# Mutating a nanobody against a Paenibacillus DUF1433 protein

The target is a DUF1433 domain-containing protein from Paenibacillus.

Target sequence: MNKDEDAELISKAKTTAVQYLKEKYKLDVEITYAKKMPTYVNSKIDLRGHVIGHEKQEFSISVDYTTQKASGLGINPELEKVLIQNGTYPNTQNHLDK

Starting nanobody, numbered sequentially along the chain: QVQLVESGGGLVQPGGSLRLSCAASGRTFFIFYLNWVRQPPGKGLEWVSGIYINDGDTTYADSVEGRFTIIRDNDKKMVYLQMTSLKTEDTAVYYCARTNFDDDDFDYEGQGTQVTVSS

Structure prediction before any mutation:
Amino acid sequence: MNKDEDAELISKAKTTAVQYLKEKYKLDVEITYAKKMPTYVNSKIDLRGHVIGHEKQEFSISVDYTTQKASGLGINPELEKVLIQNGTYPNTQNHLDK
Amino acid sequence: QVQLVESGGGLVQPGGSLRLSCAASGRTFFIFYLNWVRQPPGKGLEWVSGIYINDGDTTYADSVEGRFTIIRDNDKKMVYLQMTSLKTEDTAVYYCARTNFDDDDFDYEGQGTQVTVSS
């Protein structure tokens, strides 16, 4: 349980998430919150942030720190409109809230 | 803003099965990860399972893996916990909860649903 190792995992996860969102969705983002899940839950770091210069265009995403795979992207309505306009997001529903 | 209501608990014999339900309502757009947690009699909260709503990725506590399955139905705004091979140590009040990233805790608002595993 090395706190320096957790900080390094979080830093790497932030980099992974920024690169993923840039490459897949053409977004330049800022990470504003990062939390490493307890090991007994999963091996993920949960992240929140927004598009640089557009604080209301918010997202949540997870990075698995053992594989560096990003997953579980969630976006709010403001960001969804941008992604649809950019042609980088299929018109799919968030099924829990319409 | 968001309400989570549990149901489906009951009395069951060891080895039996139950399905718990979590009904979500209100503004659910920003729920990305939903948990089942439980409180055994006289003990603190214990995390059981979680699911990422958007991609369905699941995680389980070691004590329930292979016996419990967390399931989503986004169209109905439901998450379920399918429990099989129940043991007396599974006796608890079960809650559906959001992960609270700001407080390192779980946000649950329902009364929970009692599961009792007894002969």
């Amino acid at each position: 349980m090395n706190k320096d190792e957790d900080a390094e995992l979080i830093s790497k996860a932030k980099t992974t998430a920024v690169q993923y969102l840039k490459e897949k969705y053409k977004l330049d983002v800022e990470i504003t919150y990062a939390k490493k899940m307890p090991t007994y839950v999963n091996s993920k770091i949960d992240l929140r942030g927004h598009v640089i210069g557009h604080e209301k265009q918010e997202f949540s995403i997870s990075v698995d720190y053992t594989t560096q795979k990003a997953s579980g992207l969630g976006i709010n309505p403001e960001l969804e409109k941008v992604l649809i306009q950019n042609g980088t997001y299929p018109n799919t529903q968030n099924h829990l809230d319409k | 803003q968001v309400q989570l209501v549990e149901s489906g608990g009951g009395l069951v014999q060891p080895g039996g099965s139950l399905r718990l339900s979590c009904a979500a309502s209100g503004r659910t757009f920003f729920i990305f990860y939903l948990n089942w947690v439980r409180q055994p009699p006289g003990k603190g909260l214990e995390w059981v399972s979680g699911i990422y709503i958007n991609d369905g990725d699941t995680t389980y506590a070691d004590s329930v893996e292979g016996r419990f399955t967390i399931i989503r139905d986004n169209d109905k705004k439901m998450v379920y916990l399918q429990m099989t091979s129940l043991k007396t140590e599974d006796t608890a009040v079960y809650y559906c909860a959001r992960t609270n990233f700001d407080d390192d805790d779980f946000d649950y608002e329902g009364q929970g649903t009692q599961v009792t595993v007894s002969s």

All structures and binding effects here are computed predictions, not experimental findings.

## Y52W

The starting nanobody has no reliable pose on the target, so its Y52 has no assignable contacts. Would Y52W hurt binding? Yes, it is predicted to hurt. The mutant cannot be placed reliably either, so contacts offer no explanation. The starting design remains the current lead.

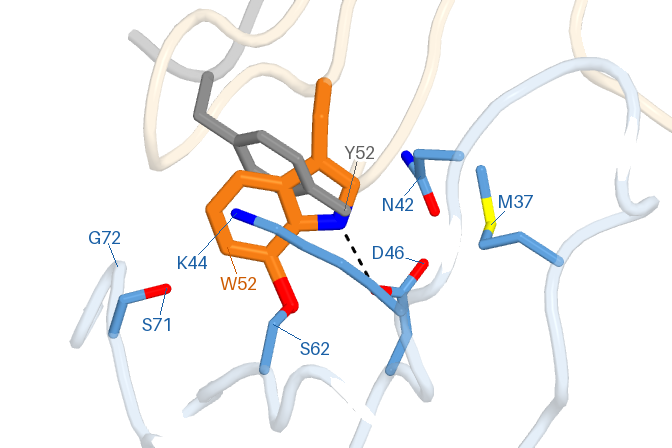
Y52W near target N42, K44 and D46, with the old side chain gray, the new one orange and target residues blue. These views use one predicted model apiece and draw its polar contacts as dashes; only those that persist from model to model count as bonds in the text.

## F32P and T99I

Binder F32 and T99 also lack defined contacts. Is the F32P/T99I mutant a poorer binder than the current lead? No, it is predicted to be better, and both mutations carry forward.

A pose emerges, with I99 against target K35 and M37, and P32 grazing target D46 and S60. Isoleucine may add hydrophobic packing while proline stiffens its loop, but their contributions cannot be separated.

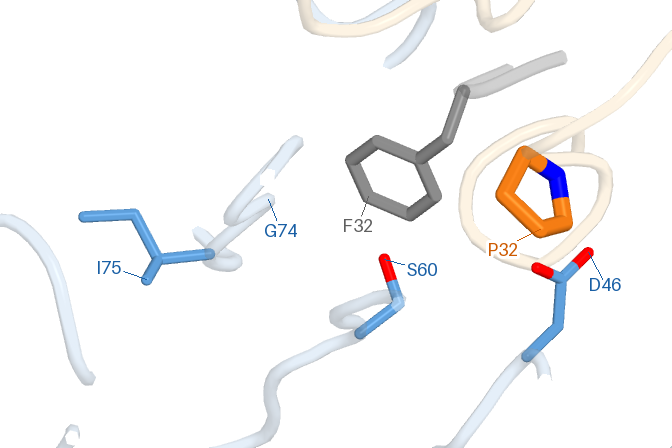
F32P near target D46, S60, G74 and I75.

## N54F and I99T

Binder N54 hydrogen-bonds to the backbone of target G72, lies against G72 and L73, and bonds through its own backbone to target N94. Binder I99 rests on target K35 and M37. Is N54F/I99T predicted to be the better binder? No, far worse.

The pose becomes uncertain. Losing either the amide's hydrogen bond or the isoleucine's packing could be responsible.

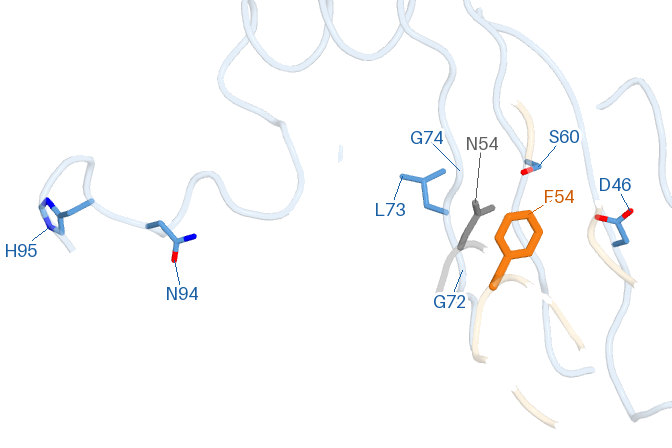
N54F near target G72, L73 and N94.

## D55N and D57G

Binder D55 hydrogen-bonds to the backbone of target G72, and binder D57 forms a salt bridge with target K44. Would D55N/D57G be a stronger or a weaker candidate? Much weaker, the prediction suggests.

No dependable pose remains. Removing two negative charges, one paired with a lysine, plausibly unsettles this loop.

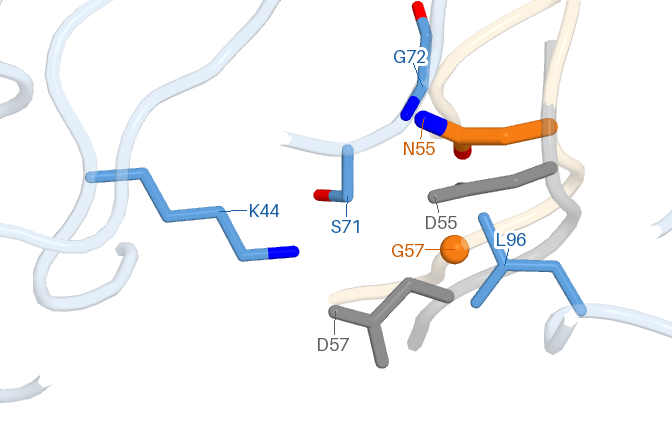
D55N and D57G near target K44, S71 and G72.

## D55S and N100V

Binder D55 bonds to target G72, while the backbone of binder N100 bonds to target K35. Does D55S/N100V retain less affinity than the current lead? Yes, it is predicted to retain less.

V100 keeps the backbone bond, but S55 only brushes target G72. Binder T59 gains packing on target V41, and binder D104 trades its salt bridge with target K35 for a hydrogen bond to target Y40. The losses may outweigh the gains.

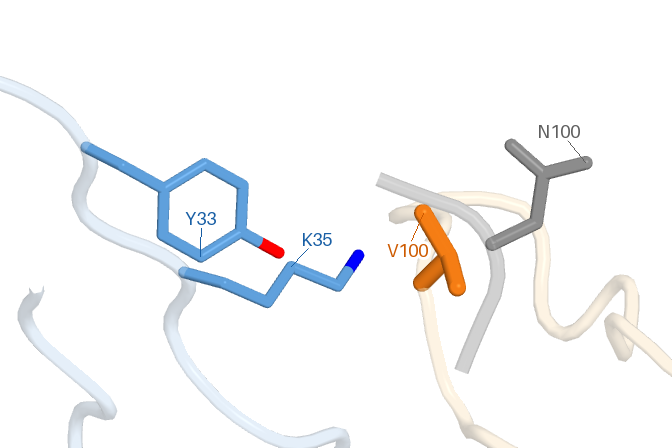
N100V beside target Y33 and K35.

## N54F

Binder N54 contacts target G72, L73 and N94. Would N54F alone hurt binding? Yes, it is predicted to hurt badly.

The nanobody loses its defined placement even with I99 present. Phenylalanine cannot replace the amide's hydrogen bond and is probably too bulky so close to the target backbone.

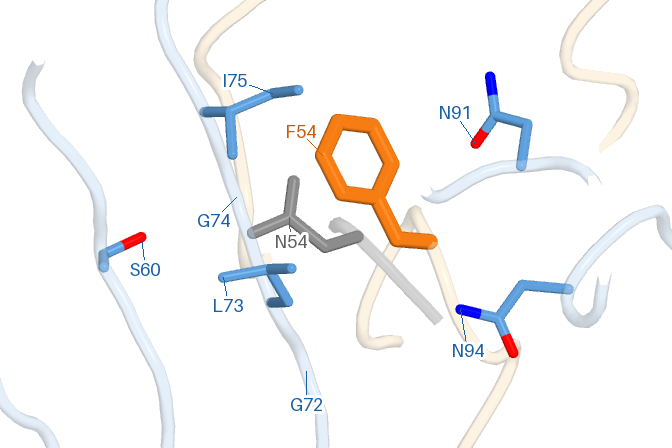
N54F near target S60, G72, L73 and N94.

## Y52T

Binder Y52 hydrogen-bonds to target N42 and D46 and leans on target K44 and D46. Is Y52T a poorer binder than the current lead? Yes, it is modelled as far poorer.

The mutant has no convincing pose. Threonine keeps a hydroxyl but probably lacks the reach and packing surface that the ring supplies.

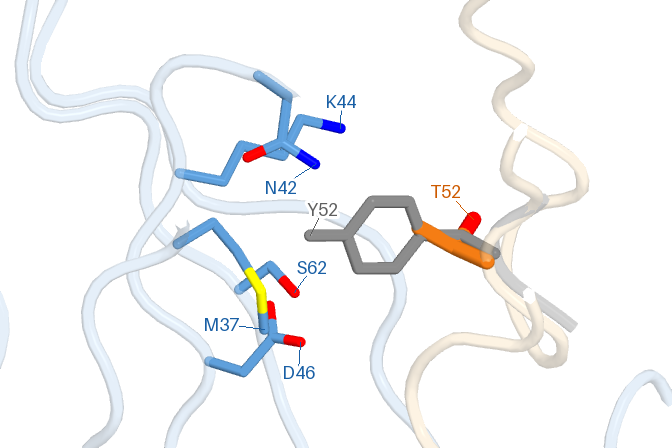
Y52T laid onto the earlier design's pose, near target N42, K44 and D46.

## F30Y and I53R

Binder F30 lies against target R48 and E58, and binder I53 against target L96. Is F30Y/I53R predicted to bind better? No, worse.

Its placement is uncertain. A charged arginine may suit the leucine contact poorly, though the added tyrosine hydroxyl could also matter.

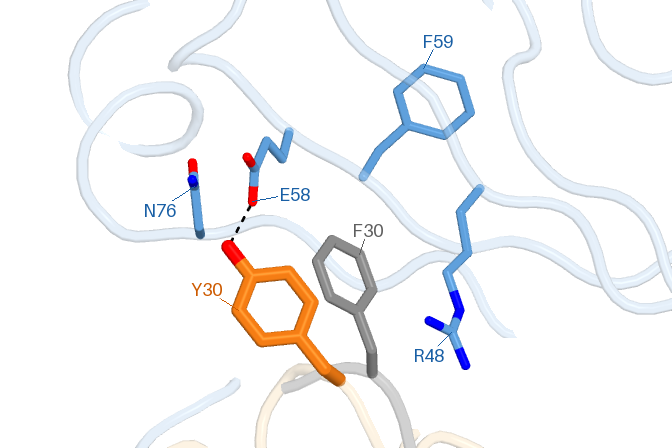
F30Y near target R48, E58, F59 and N76.

## F29E and I99T

Binder F29 nestles among target E58, F59, G74, I75 and N76, with a backbone bond to target D97. Binder I99 touches target K35 and M37. Would F29E/I99T be a stronger or a weaker candidate? Far weaker, by prediction.

No clear pose survives. Both mutations remove hydrophobic surface, and the glutamate may also be repelled by target E58 and D97.

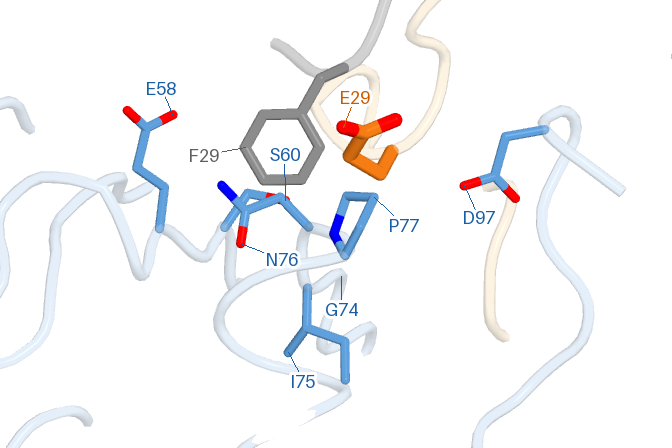
F29E near target E58, I75, N76 and D97.

## T59W and D105E

Binder T59 only skims target V41 and N42, and binder D105 makes no consistent contact. Does T59W/D105E retain less affinity? No, it is predicted to hold more, and it becomes the current lead.

W59 settles against target N42 and K44, while E105 still has no steady partner. Binder R27 gains a salt bridge to target E58, and binder P32 and Y33 gain packing on target R48 and D46, respectively. Binder Y33 leaves target V41, and binder Y52 loses its contacts with target N42 and K44. The broad tryptophan ring is a plausible source of the gain, but neither mutation is tested alone.

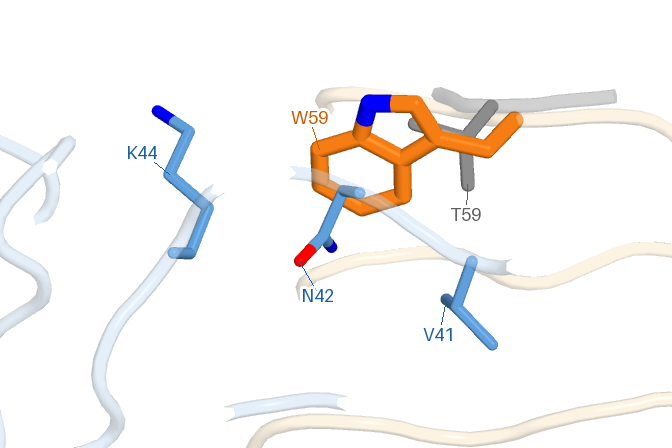
T59W beside target V41, N42 and K44.

## F30Q and Y52V

The backbone of binder F30 now bonds to target R48, while binder Y52 touches target S62 and G72 and hydrogen-bonds to their backbones. Would F30Q/Y52V hurt binding? Yes, a large loss is predicted.

The pose is unresolved. Two aromatic rings disappear together, and valine, like threonine, is probably too short for position 52.

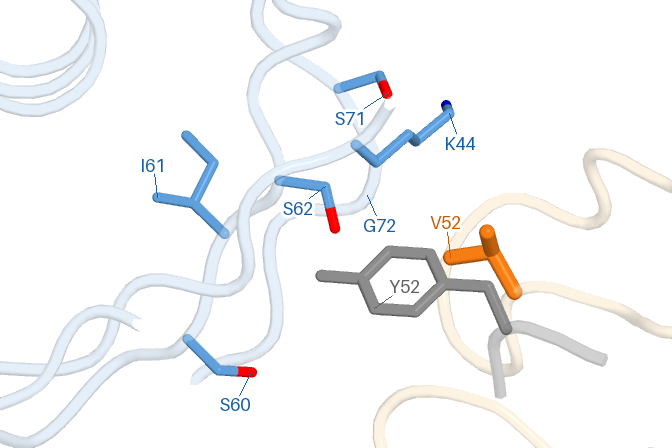
Y52V near target K44, S62 and G72.

## F29L and D55L

Binder F29 contacts target E58, F59, I75, N76 and L96, and binder D55 rests on target G72. Is F29L/D55L a poorer binder? Yes, it is expected to be much poorer.

It cannot be positioned with confidence. Leucine may fit the phenylalanine's site badly, be too nonpolar at position 55, or both.

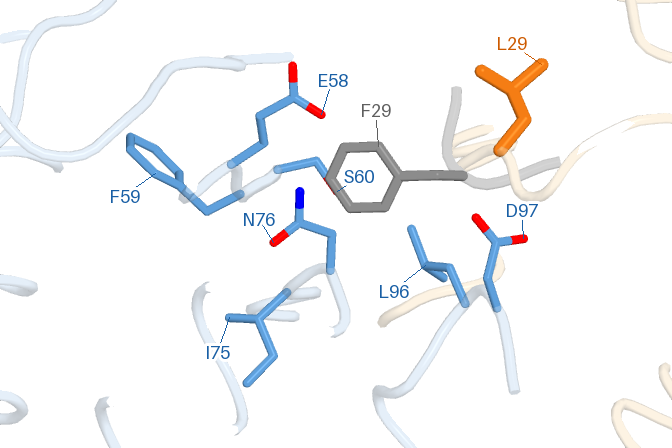
F29L laid onto the earlier design's pose, near target E58, F59, I75 and N76.

## Y33W and N54D

Binder Y33 touches target M37 and D46 and hydrogen-bonds to target S62. Binder N54 bonds to target S60 and G72 and touches target L73 and L96. Is Y33W/N54D predicted to be the better binder? No, far worse.

There is no trustworthy pose. Tryptophan may crowd position 33, while aspartate adds a charge and cannot donate hydrogen bonds as asparagine does.

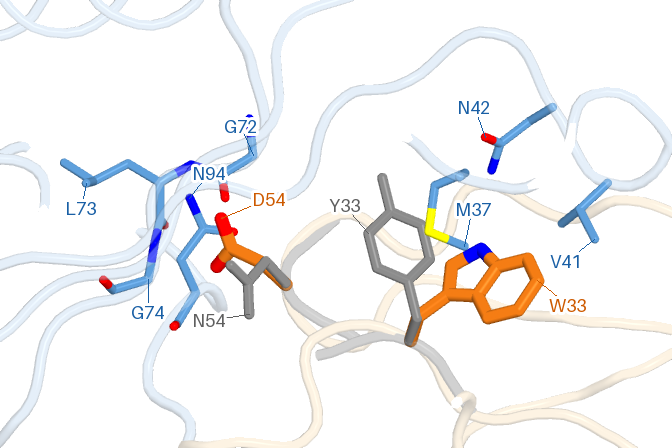
Y33W and N54D laid onto the earlier design's pose, near target M37, V41, G72 and L73.

## I99W

Binder I99 now sits against target M37 and P38. Would I99W make a stronger or a weaker candidate? Weaker, the model suggests.

W99 keeps both partners, and binder D55 gains a salt bridge to target K44 and a hydrogen bond to target S71. However, binder R27, P32 and Y33 lose their respective links to target E58, R48 and S62. The extra bulk may shift the nanobody unfavorably.

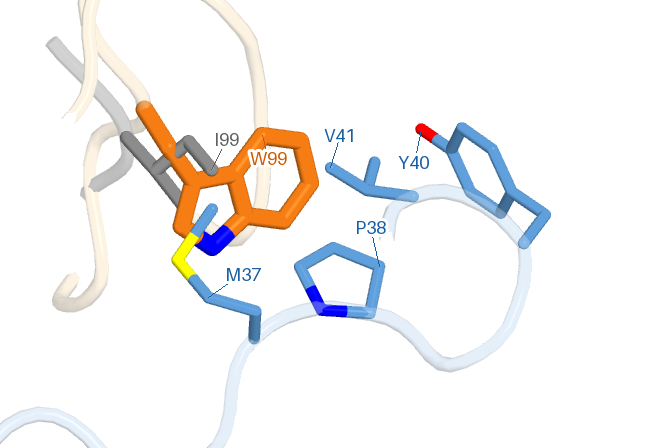
I99W beside target M37, P38, Y40 and V41.

## Y33F

Binder Y33 lies against target M37 and D46 and hydrogen-bonds to target S62. Does Y33F retain less affinity than the current lead? No, it is computed to hold more, and the mutation is kept.

F33 contacts target M37 and V41. Binder Y52 regains its hydrogen bonds to target N42 and D46 and its packing on target K44. Meanwhile, binder F29 leaves target L96, and binder F30 and P32 lose a backbone bond and packing, respectively, with target R48. Dropping the hydroxyl probably lets the ring settle on a nonpolar patch, which may allow Y52 to reposition.

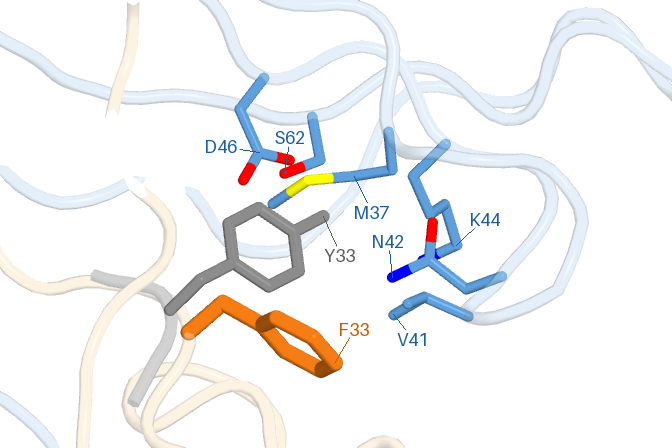
Y33F near target M37, V41, D46 and S62.

## R27F and Y52R

Binder R27 now only grazes target E58 and D97, whereas binder Y52 engages target N42, K44 and D46. Would R27F/Y52R hurt binding? Yes, it is predicted to hurt severely.

The placement becomes unreliable. Arginine might pair with target D46, but it lacks tyrosine's ring and brings positive charge near target K44. R27F may contribute too.

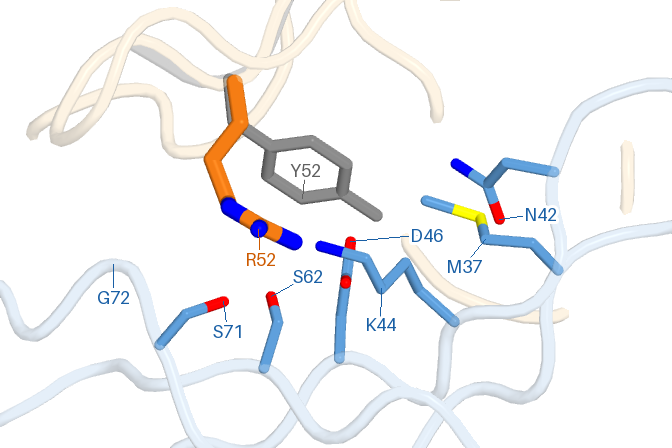
Y52R laid onto the earlier design's pose, near target N42, K44 and D46.

## F33Q and F101Y

Binder F33 covers target M37 and V41. Binder F101 lies against the target's Y33 and K35, with a backbone bond to the latter. Is F33Q/F101Y a poorer binder? Yes, far poorer in the prediction.

Q33 scarcely reaches target M37 and D46, Y101 rests on target K35 and R48, and binder D55 loses its bond to target G72. Weaker nonpolar packing at either mutated position could explain the drop.

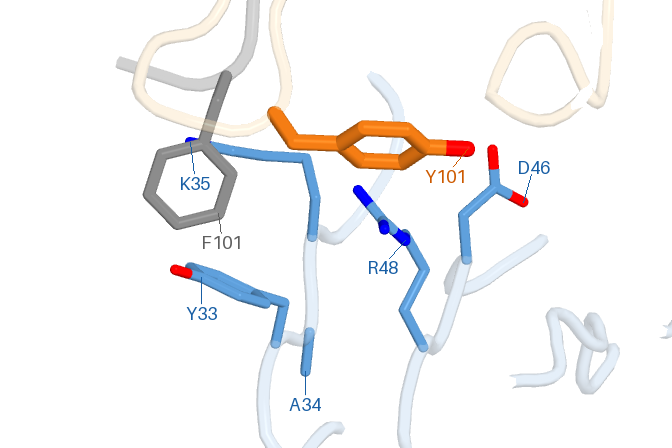
F101Y near target Y33, K35 and R48.

## F32P, Y33F, T59W, T99I and D105E together

The best design overall carries these mutations. It has a confidently modelled interface and is predicted to bind far better than the start.

Final sequence: QVQLVESGGGLVQPGGSLRLSCAASGRTFFIPFLNWVRQPPGKGLEWVSGIYINDGDTWYADSVEGRFTIIRDNDKKMVYLQMTSLKTEDTAVYYCARINFDDDEFDYEGQGTQVTVSS

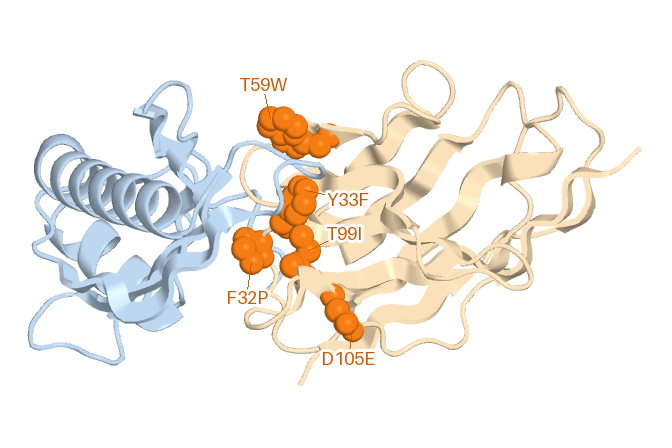
The final complex, with the target pale blue, the binder pale orange and side chains that differ from the start as orange spheres.

## What does this target want from a binder?

The predictions favor well-fitted hydrophobic side chains: binder F33 on target M37 and V41, I99 on target M37 and P38, and W59 along target N42 and K44. They also favor keeping F29 near target F59 and I75, I53 on target L96, and F101 against target Y33 and K35. The evidence for binder positions 29, 53, 59 and 101 comes only from paired mutations, as does that for P32 and E105, which make no firm final contacts.

Among polar contacts, the clearest preferences are binder Y52, reaching target N42 and D46, and the small amide of binder N54 against the target G72 backbone. The favored design also keeps binder D55 bonded to that backbone, with D57 and D104 forming salt bridges to target K44 and K35, respectively.

The predictions argue against replacing binder Y52, adding bulk at 54 or 99 and, more tentatively, making 29 or 33 polar or removing the acids at 55 and 57. At position 33, they prefer a plain ring on a nonpolar patch even at the cost of a hydrogen bond.